Mutating a minibinder against a putative pre-16S rRNA nuclease

The target is a putative pre-16S rRNA nuclease from Alphaproteobacteria, possibly one domain of it.

Target sequence: MPICKLNHIKDAISGGQRLLGLDIGKKTIGLALSDKSLAIASPIKILWRSKFTPDIHSIFELVDQEEVGAMVLGWPANMDGSVGPRCDSVRDFAHAMMRIRDIPVVFQDERLSTQAVESAMVEADMTRAKRAQRRDALAAVWILQSALDRLHDDQITPSLPNR

Starting binder sequence: ESPYERVDRRVRERGLSPIERFFVLLDYFLERNEGEGDIEELLRVLREIFSDLSERQLESMESVVRWFRENQ

All structures and binding effects here were predicted by computation, not measured in a laboratory.

1. The first variant was R14L/F23E/D27I. Binder Arg14 had formed a salt bridge with target Glu123, Phe23 had nestled among target Val117, Met121, Leu138 and nearby arginines, and Asp27 had paired with target Arg134. When modeled, the combination appeared to impair binding. No reliable pose emerged, so lost charge pairing and lost aromatic packing were both plausible causes.

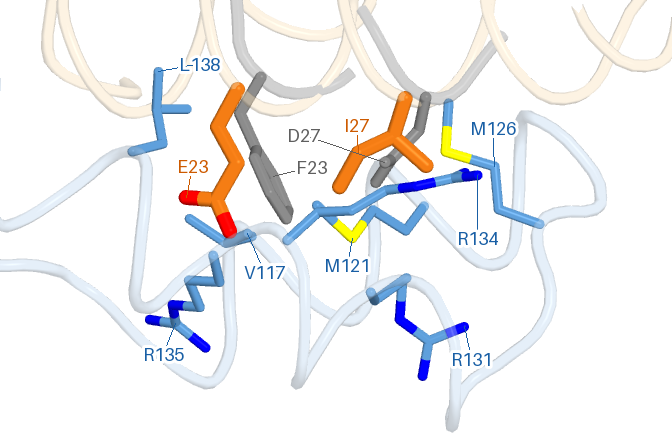
F23E and D27I near target Val117, Met121, Arg134 and Leu138, with old side chains gray, new ones orange and target residues blue. Only one of the repeated predictions is pictured each time, with dashes for its possible hydrogen bonds; the description keeps to bonds found in a majority of the models.

2. E59R reversed a charge on binder helix 4, where Glu59 had only grazed target Ile40. Incorporating it was predicted to boost affinity, and it entered the parent sequence. Arg59 likewise only brushed Ile40, while binder Gln57 gained a hydrogen bond to target Asp149 and Glu20 lost its packing against target Ser113. Any benefit was probably indirect.

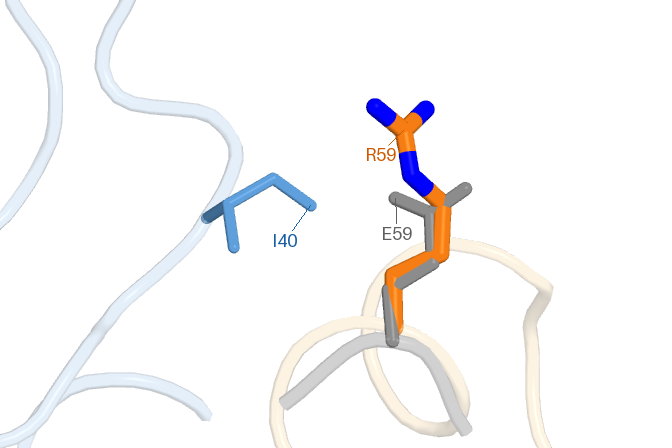
E59R beside target Ile40.

3. In R14K/L30Y/W67N, binder Arg14 had paired with target Glu123, Leu30 had leaned on target Arg134, and Trp67 had covered target Pro43 and Ile46. The model expected binding to fall sharply. It could not place the binder with confidence. Small, polar asparagine may have covered that hydrophobic strand poorly, but the mutations were not separated.

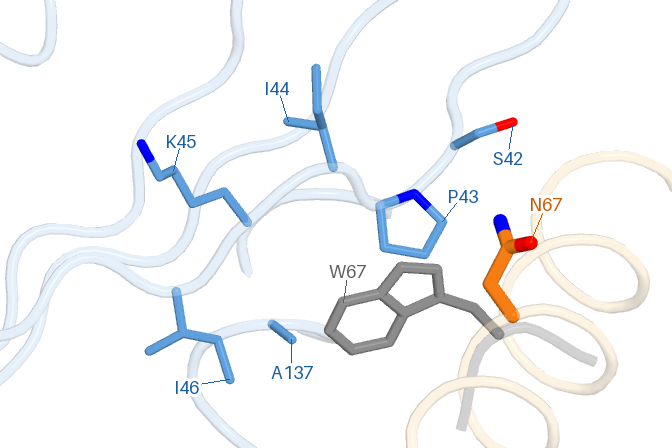
W67N, overlaid on the parent's pose, near target Pro43, Ile44 and Ile46.

4. L58F/W67F/F68L altered binder helix 4. Leu58 had made no lasting target contact, Trp67 had touched target Pro43 and Ile46, and Phe68 had touched target Arg134 and Ala137. Predicted affinity increased as a result, and all three joined the parent sequence. Phe67 reached Ile44 and Ala137 as well as Pro43 and Ile46, Leu68 kept Arg134, and Phe58 stayed off the interface. Smaller hydrophobic residues may have seated the helix better, though no single mutation could be credited.

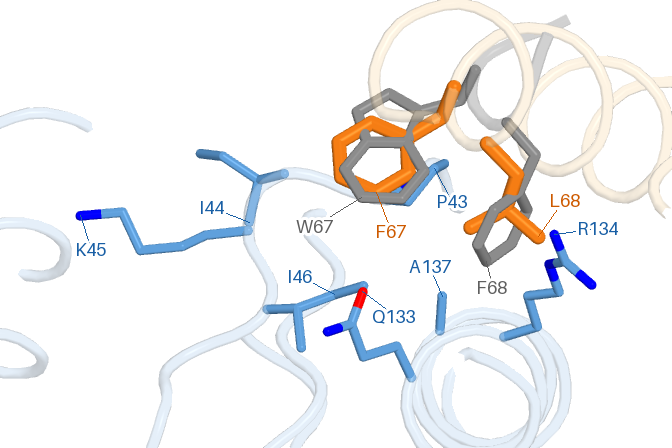
W67F and F68L near target Pro43, Ile44, Ile46, Arg134 and Ala137.

5. Next came D27F/E31D/M61L. Binder Asp27 and Glu31 had both formed salt bridges with target Arg134, and Met61 had rested against target Leu138, Val141 and Trp142. In the model, this set appeared to impair binding severely. There was no dependable pose to inspect, although disturbing both acidic partners of Arg134 was a possible explanation.

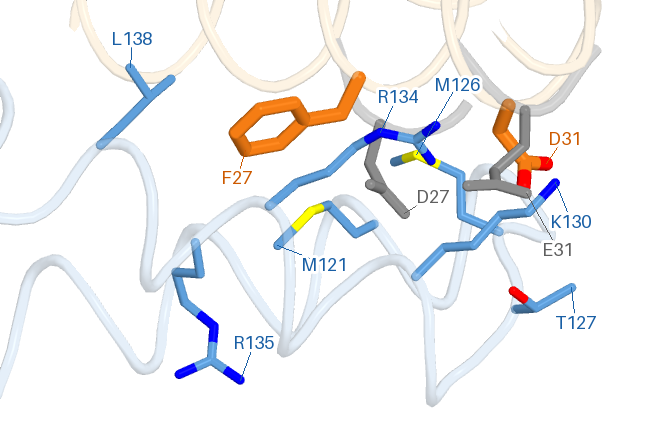
D27F and E31D near target Met121, Met126, Arg134 and Arg135.

6. M61L alone replaced the helix 4 methionine lying against target Leu138, Val141 and Trp142. Incorporating it was predicted to boost affinity greatly, and it was carried into the parent sequence. Leu61 retained only Trp142, but binder Ser60 gained hydrogen bonds to target Gln145 and the Ala41 backbone, and Arg59 settled against target Ile40. The shorter, less flexible leucine perhaps let the helix sit more snugly. This also pointed to the other mutations as the trouble in variant 5.

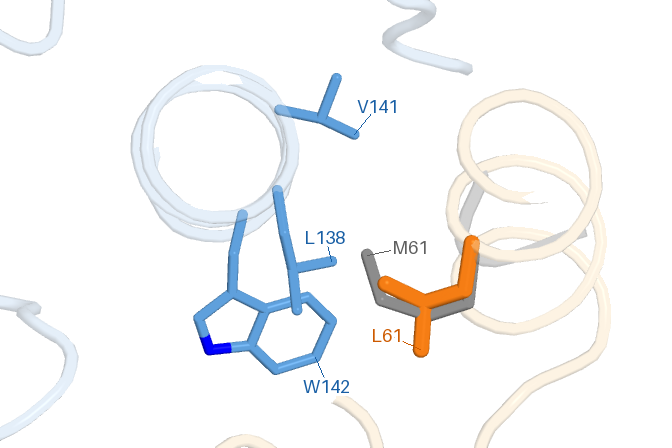
M61L beside target Leu138, Val141 and Trp142.

7. F23E/D27F/L53F exchanged aromatic and acidic character on binder helix 2 and altered a loop. Phe23 had filled the patch around target Val117, Met121 and Leu138, Asp27 had bridged target Arg131 and Arg134, and Leu53 had skimmed target Trp142. The model expected binding to fall. Glu23 found a salt bridge with target Arg135, Phe27 lay against Met121, Arg134 and Arg135, and Phe53 remained marginal. The new contacts apparently did not repay the loss of the original packing and charge pairs.

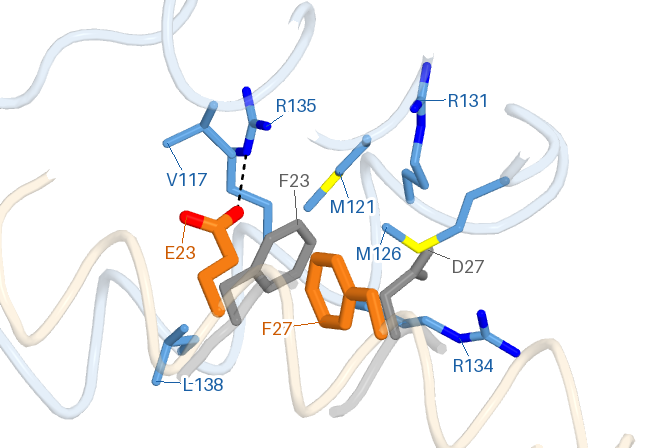
F23E and D27F near target Met121, Arg131, Arg134 and Arg135.

8. In V7L/D27F/E31D, binder Val7 on helix 1 had touched target Met126, Asp27 had paired with target Arg131 and Arg134, and Glu31 with Arg134. Computed affinity decreased steeply as a result. No trustworthy complex formed. D27F/E31D was shared with variant 5, casting more suspicion on that pair than on Leu7.

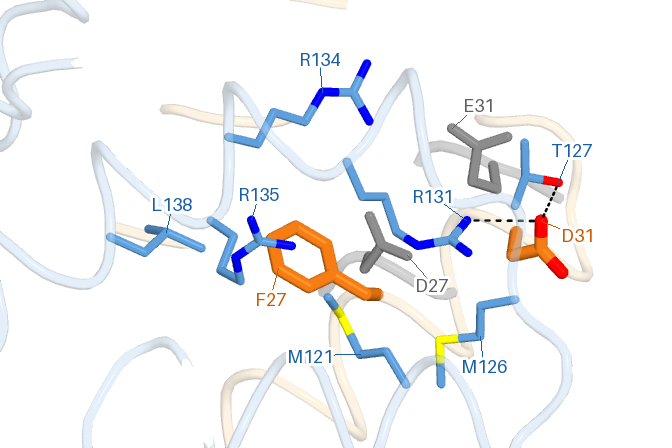
D27F and E31D near target Met126, Arg131 and Arg134.

9. F23E by itself replaced the binder ring surrounded by target Val117, Met121, Arg131, Arg134, Arg135 and Leu138. When modeled, it appeared to impair binding heavily. Glu23 held on to Val117, Arg135 and Leu138 but made no salt bridge. Despite the arginines, this site seemed to want a nonpolar ring, which can pack along their hydrocarbon stems without burying a charge.

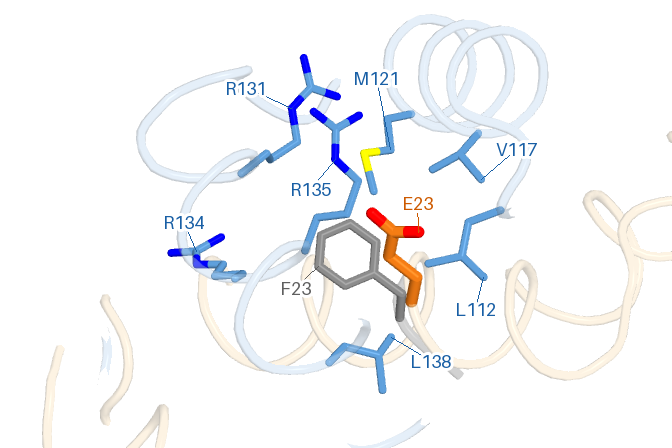
F23E among target Val117, Met121, Arg135 and Leu138.

10. D27F alone removed the binder aspartate that had touched target Met121 and bridged Arg131 and Arg134. Incorporating it was predicted to reduce affinity drastically. The pose became uncertain, plausibly because a bulky neutral ring could not satisfy those arginines. That could account for variants 5 and 8. Variant 7 had suffered less than either F23E or D27F alone, perhaps because it kept an acid and a ring in the area.

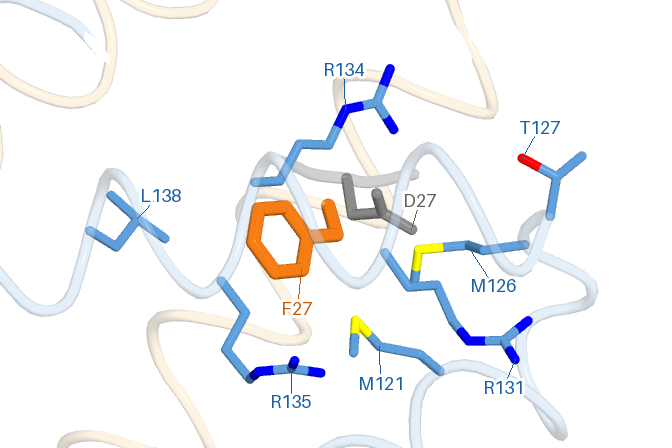
D27F near target Met121, Arg131 and Arg134.

11. S60A removed a hydroxyl from binder helix 4, where Ser60 had hydrogen bonded to target Gln145 and the Ala41 backbone. The model expected binding to hold, and the parent sequence kept serine. Ala60 still touched Gln145 but made neither bond. Small size may have sufficed here, which suggested that those bonds were not the main reason for the gain from M61L.

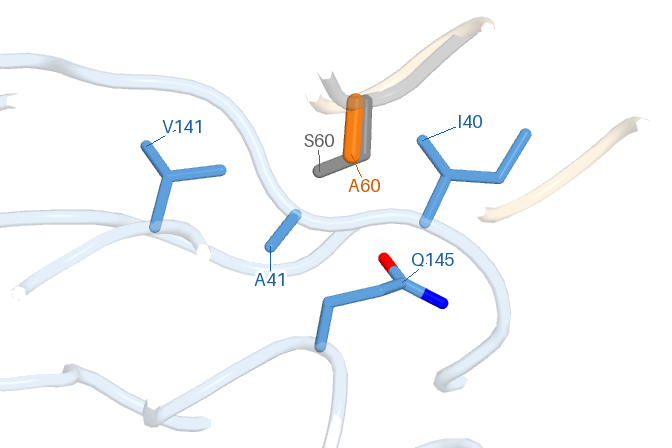
S60A near target Ala41 and Gln145.

12. E31D shortened the binder helix 2 acid that had packed and paired with target Arg134. Predicted affinity held roughly steady, and the mutation was not adopted. Asp31 formed salt bridges with both Arg131 and Arg134, so keeping the charge seemed to matter more than side chain length.

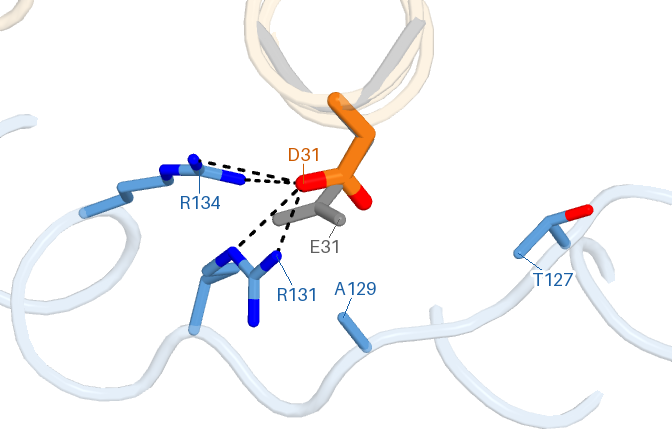
E31D near target Arg131 and Arg134.

13. R14Q neutralized the binder helix 1 residue that had lain along target Ser119, Ala120 and Glu123, forming a salt bridge with the last. As modeled, it appeared to leave binding essentially unaffected, and Arg14 stayed. Gln14 touched only Ala120. The salt bridge evidently added little, possibly because water competes well for such charges.

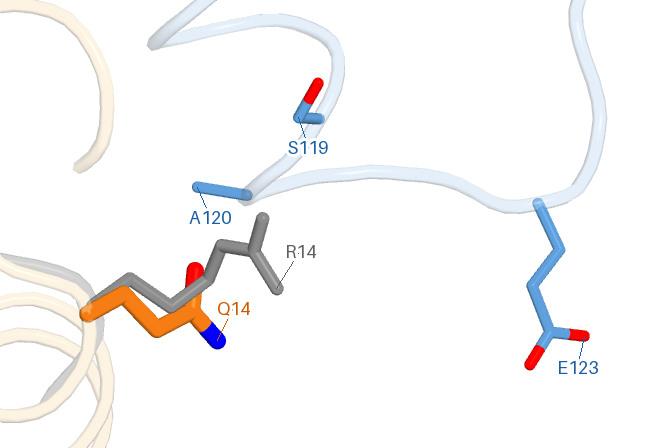
R14Q near target Ser119, Ala120 and Glu123.

14. L42F enlarged a binder helix 3 residue with no persistent target contact. Incorporating it was not predicted to alter affinity appreciably, and it was not kept. Phe42 also stayed clear of the target. Binder Arg14 lost its salt bridge to target Glu123, again suggesting that pair was dispensable.

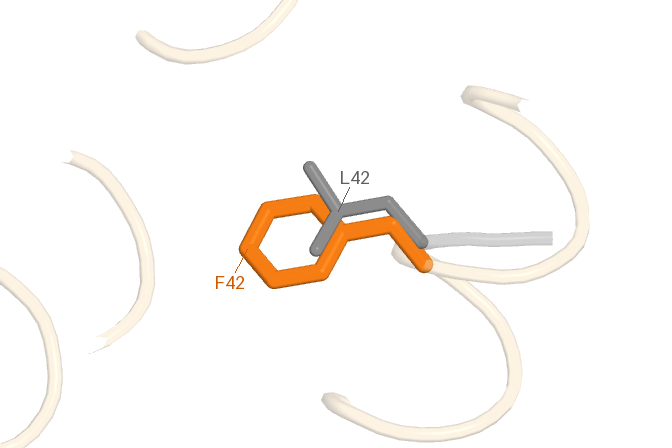
L42F, with no target residue close enough to be drawn.

15. I19Y changed a binder helix 2 residue that had been tucked against target Leu112, Leu138 and Trp142. The model expected binding to fall substantially. Tyr19 kept those neighbors and added target Ala139, while binder Gln57 lost its packing on Trp142 and Phe67 lost target Ile46. The larger ring and its hydroxyl probably fitted this hydrophobic spot poorly and shifted the binder.

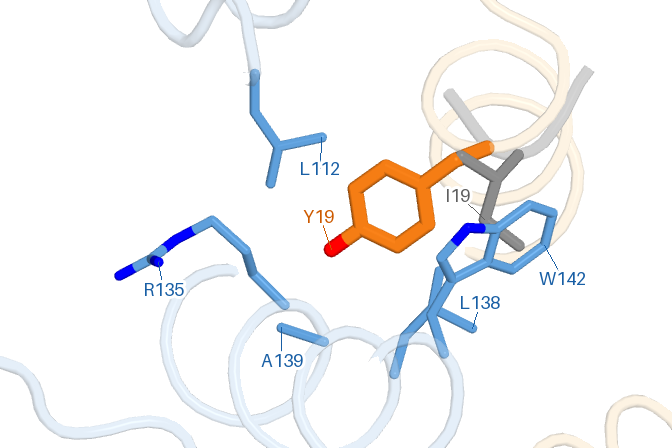
I19Y near target Leu112, Leu138, Ala139 and Trp142.

16. In D27F/E31D/L53F, binder Asp27 had paired with target Arg131 and Arg134, Glu31 had paired with Arg134, and Leu53 had lightly touched target Trp142. Computed affinity decreased greatly as a result. Phe27 rested on target Met121, Arg134 and Arg135, Asp31 lay against target Met126, and Phe53 still only grazed Trp142. Neither 27 nor 31 made a salt bridge, and the single mutations made D27F the likely cause.

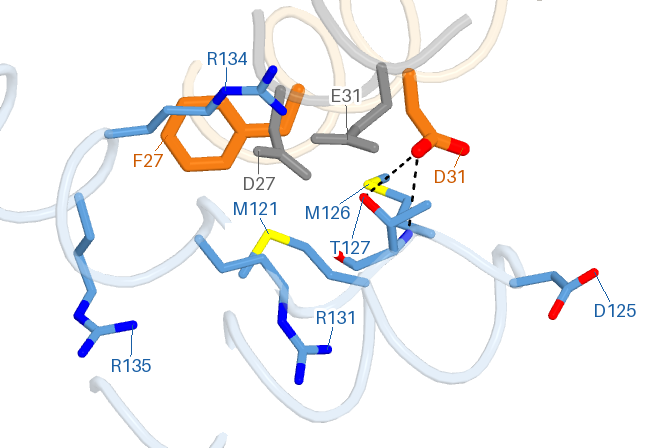
D27F and E31D near target Met121, Met126, Arg134 and Arg135.

17. F23W enlarged the binder ring packed among target Val117, Met121, Leu138 and the adjoining arginines. When modeled, it appeared to impair binding severely. Trp23 reached target Thr114 but lost Arg131 and Arg134. Since glutamate had also fared badly, the site seemed to select for phenylalanine's size and shape as well as its nonpolar character.

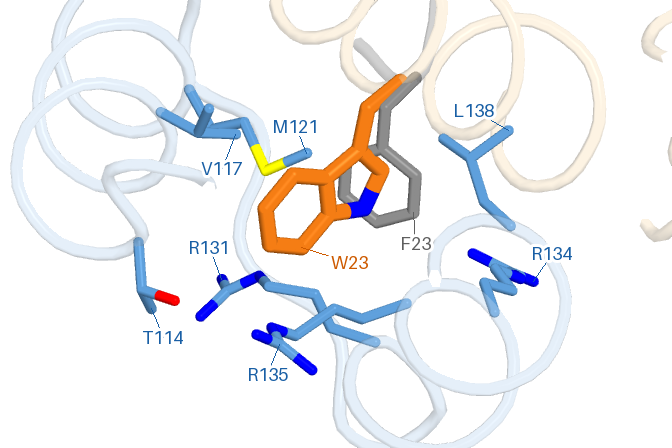
F23W near target Thr114, Val117, Arg131 and Arg134.

The best design overall was variant 6, carrying L58F/E59R/M61L/W67F/F68L. It was predicted to bind far better than the starting design, with a confidently modeled interface.

Final binder sequence: ESPYERVDRRVRERGLSPIERFFVLLDYFLERNEGEGDIEELLRVLREIFSDLSERQFRSLESVVRFLRENQ

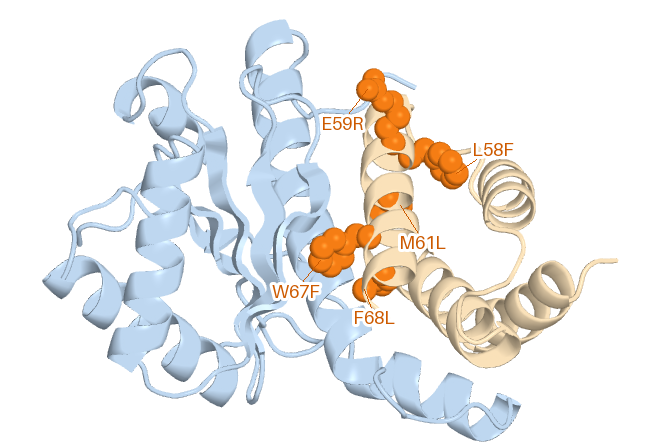
The whole final complex, with the target pale blue, the binder pale orange and side chains that differ from the start as orange spheres.

On binder helix 2, the predictions favored a compact hydrophobic residue at 19 against target Leu112, Leu138 and Trp142, phenylalanine at 23 between target Val117, Met121 and Leu138, and aspartate at 27 facing target Arg131 and Arg134. Either acid served at 31.

On binder helix 4, they favored leucine over methionine at 61 against target Trp142, arginine over glutamate at 59, and either serine or alanine at 60. Phe67 over the target's Pro43 to Ile46 strand and Leu68 against target Arg134 were favored only as a set with Phe58. Binder positions 14 and 42 tolerated the single mutations tried.

The changes the predictions argued against were tyrosine at 19, glutamate or tryptophan at 23, and a hydrophobic replacement for the acid at 27. Close fit and well-placed charge appeared to matter more to this target than added bulk.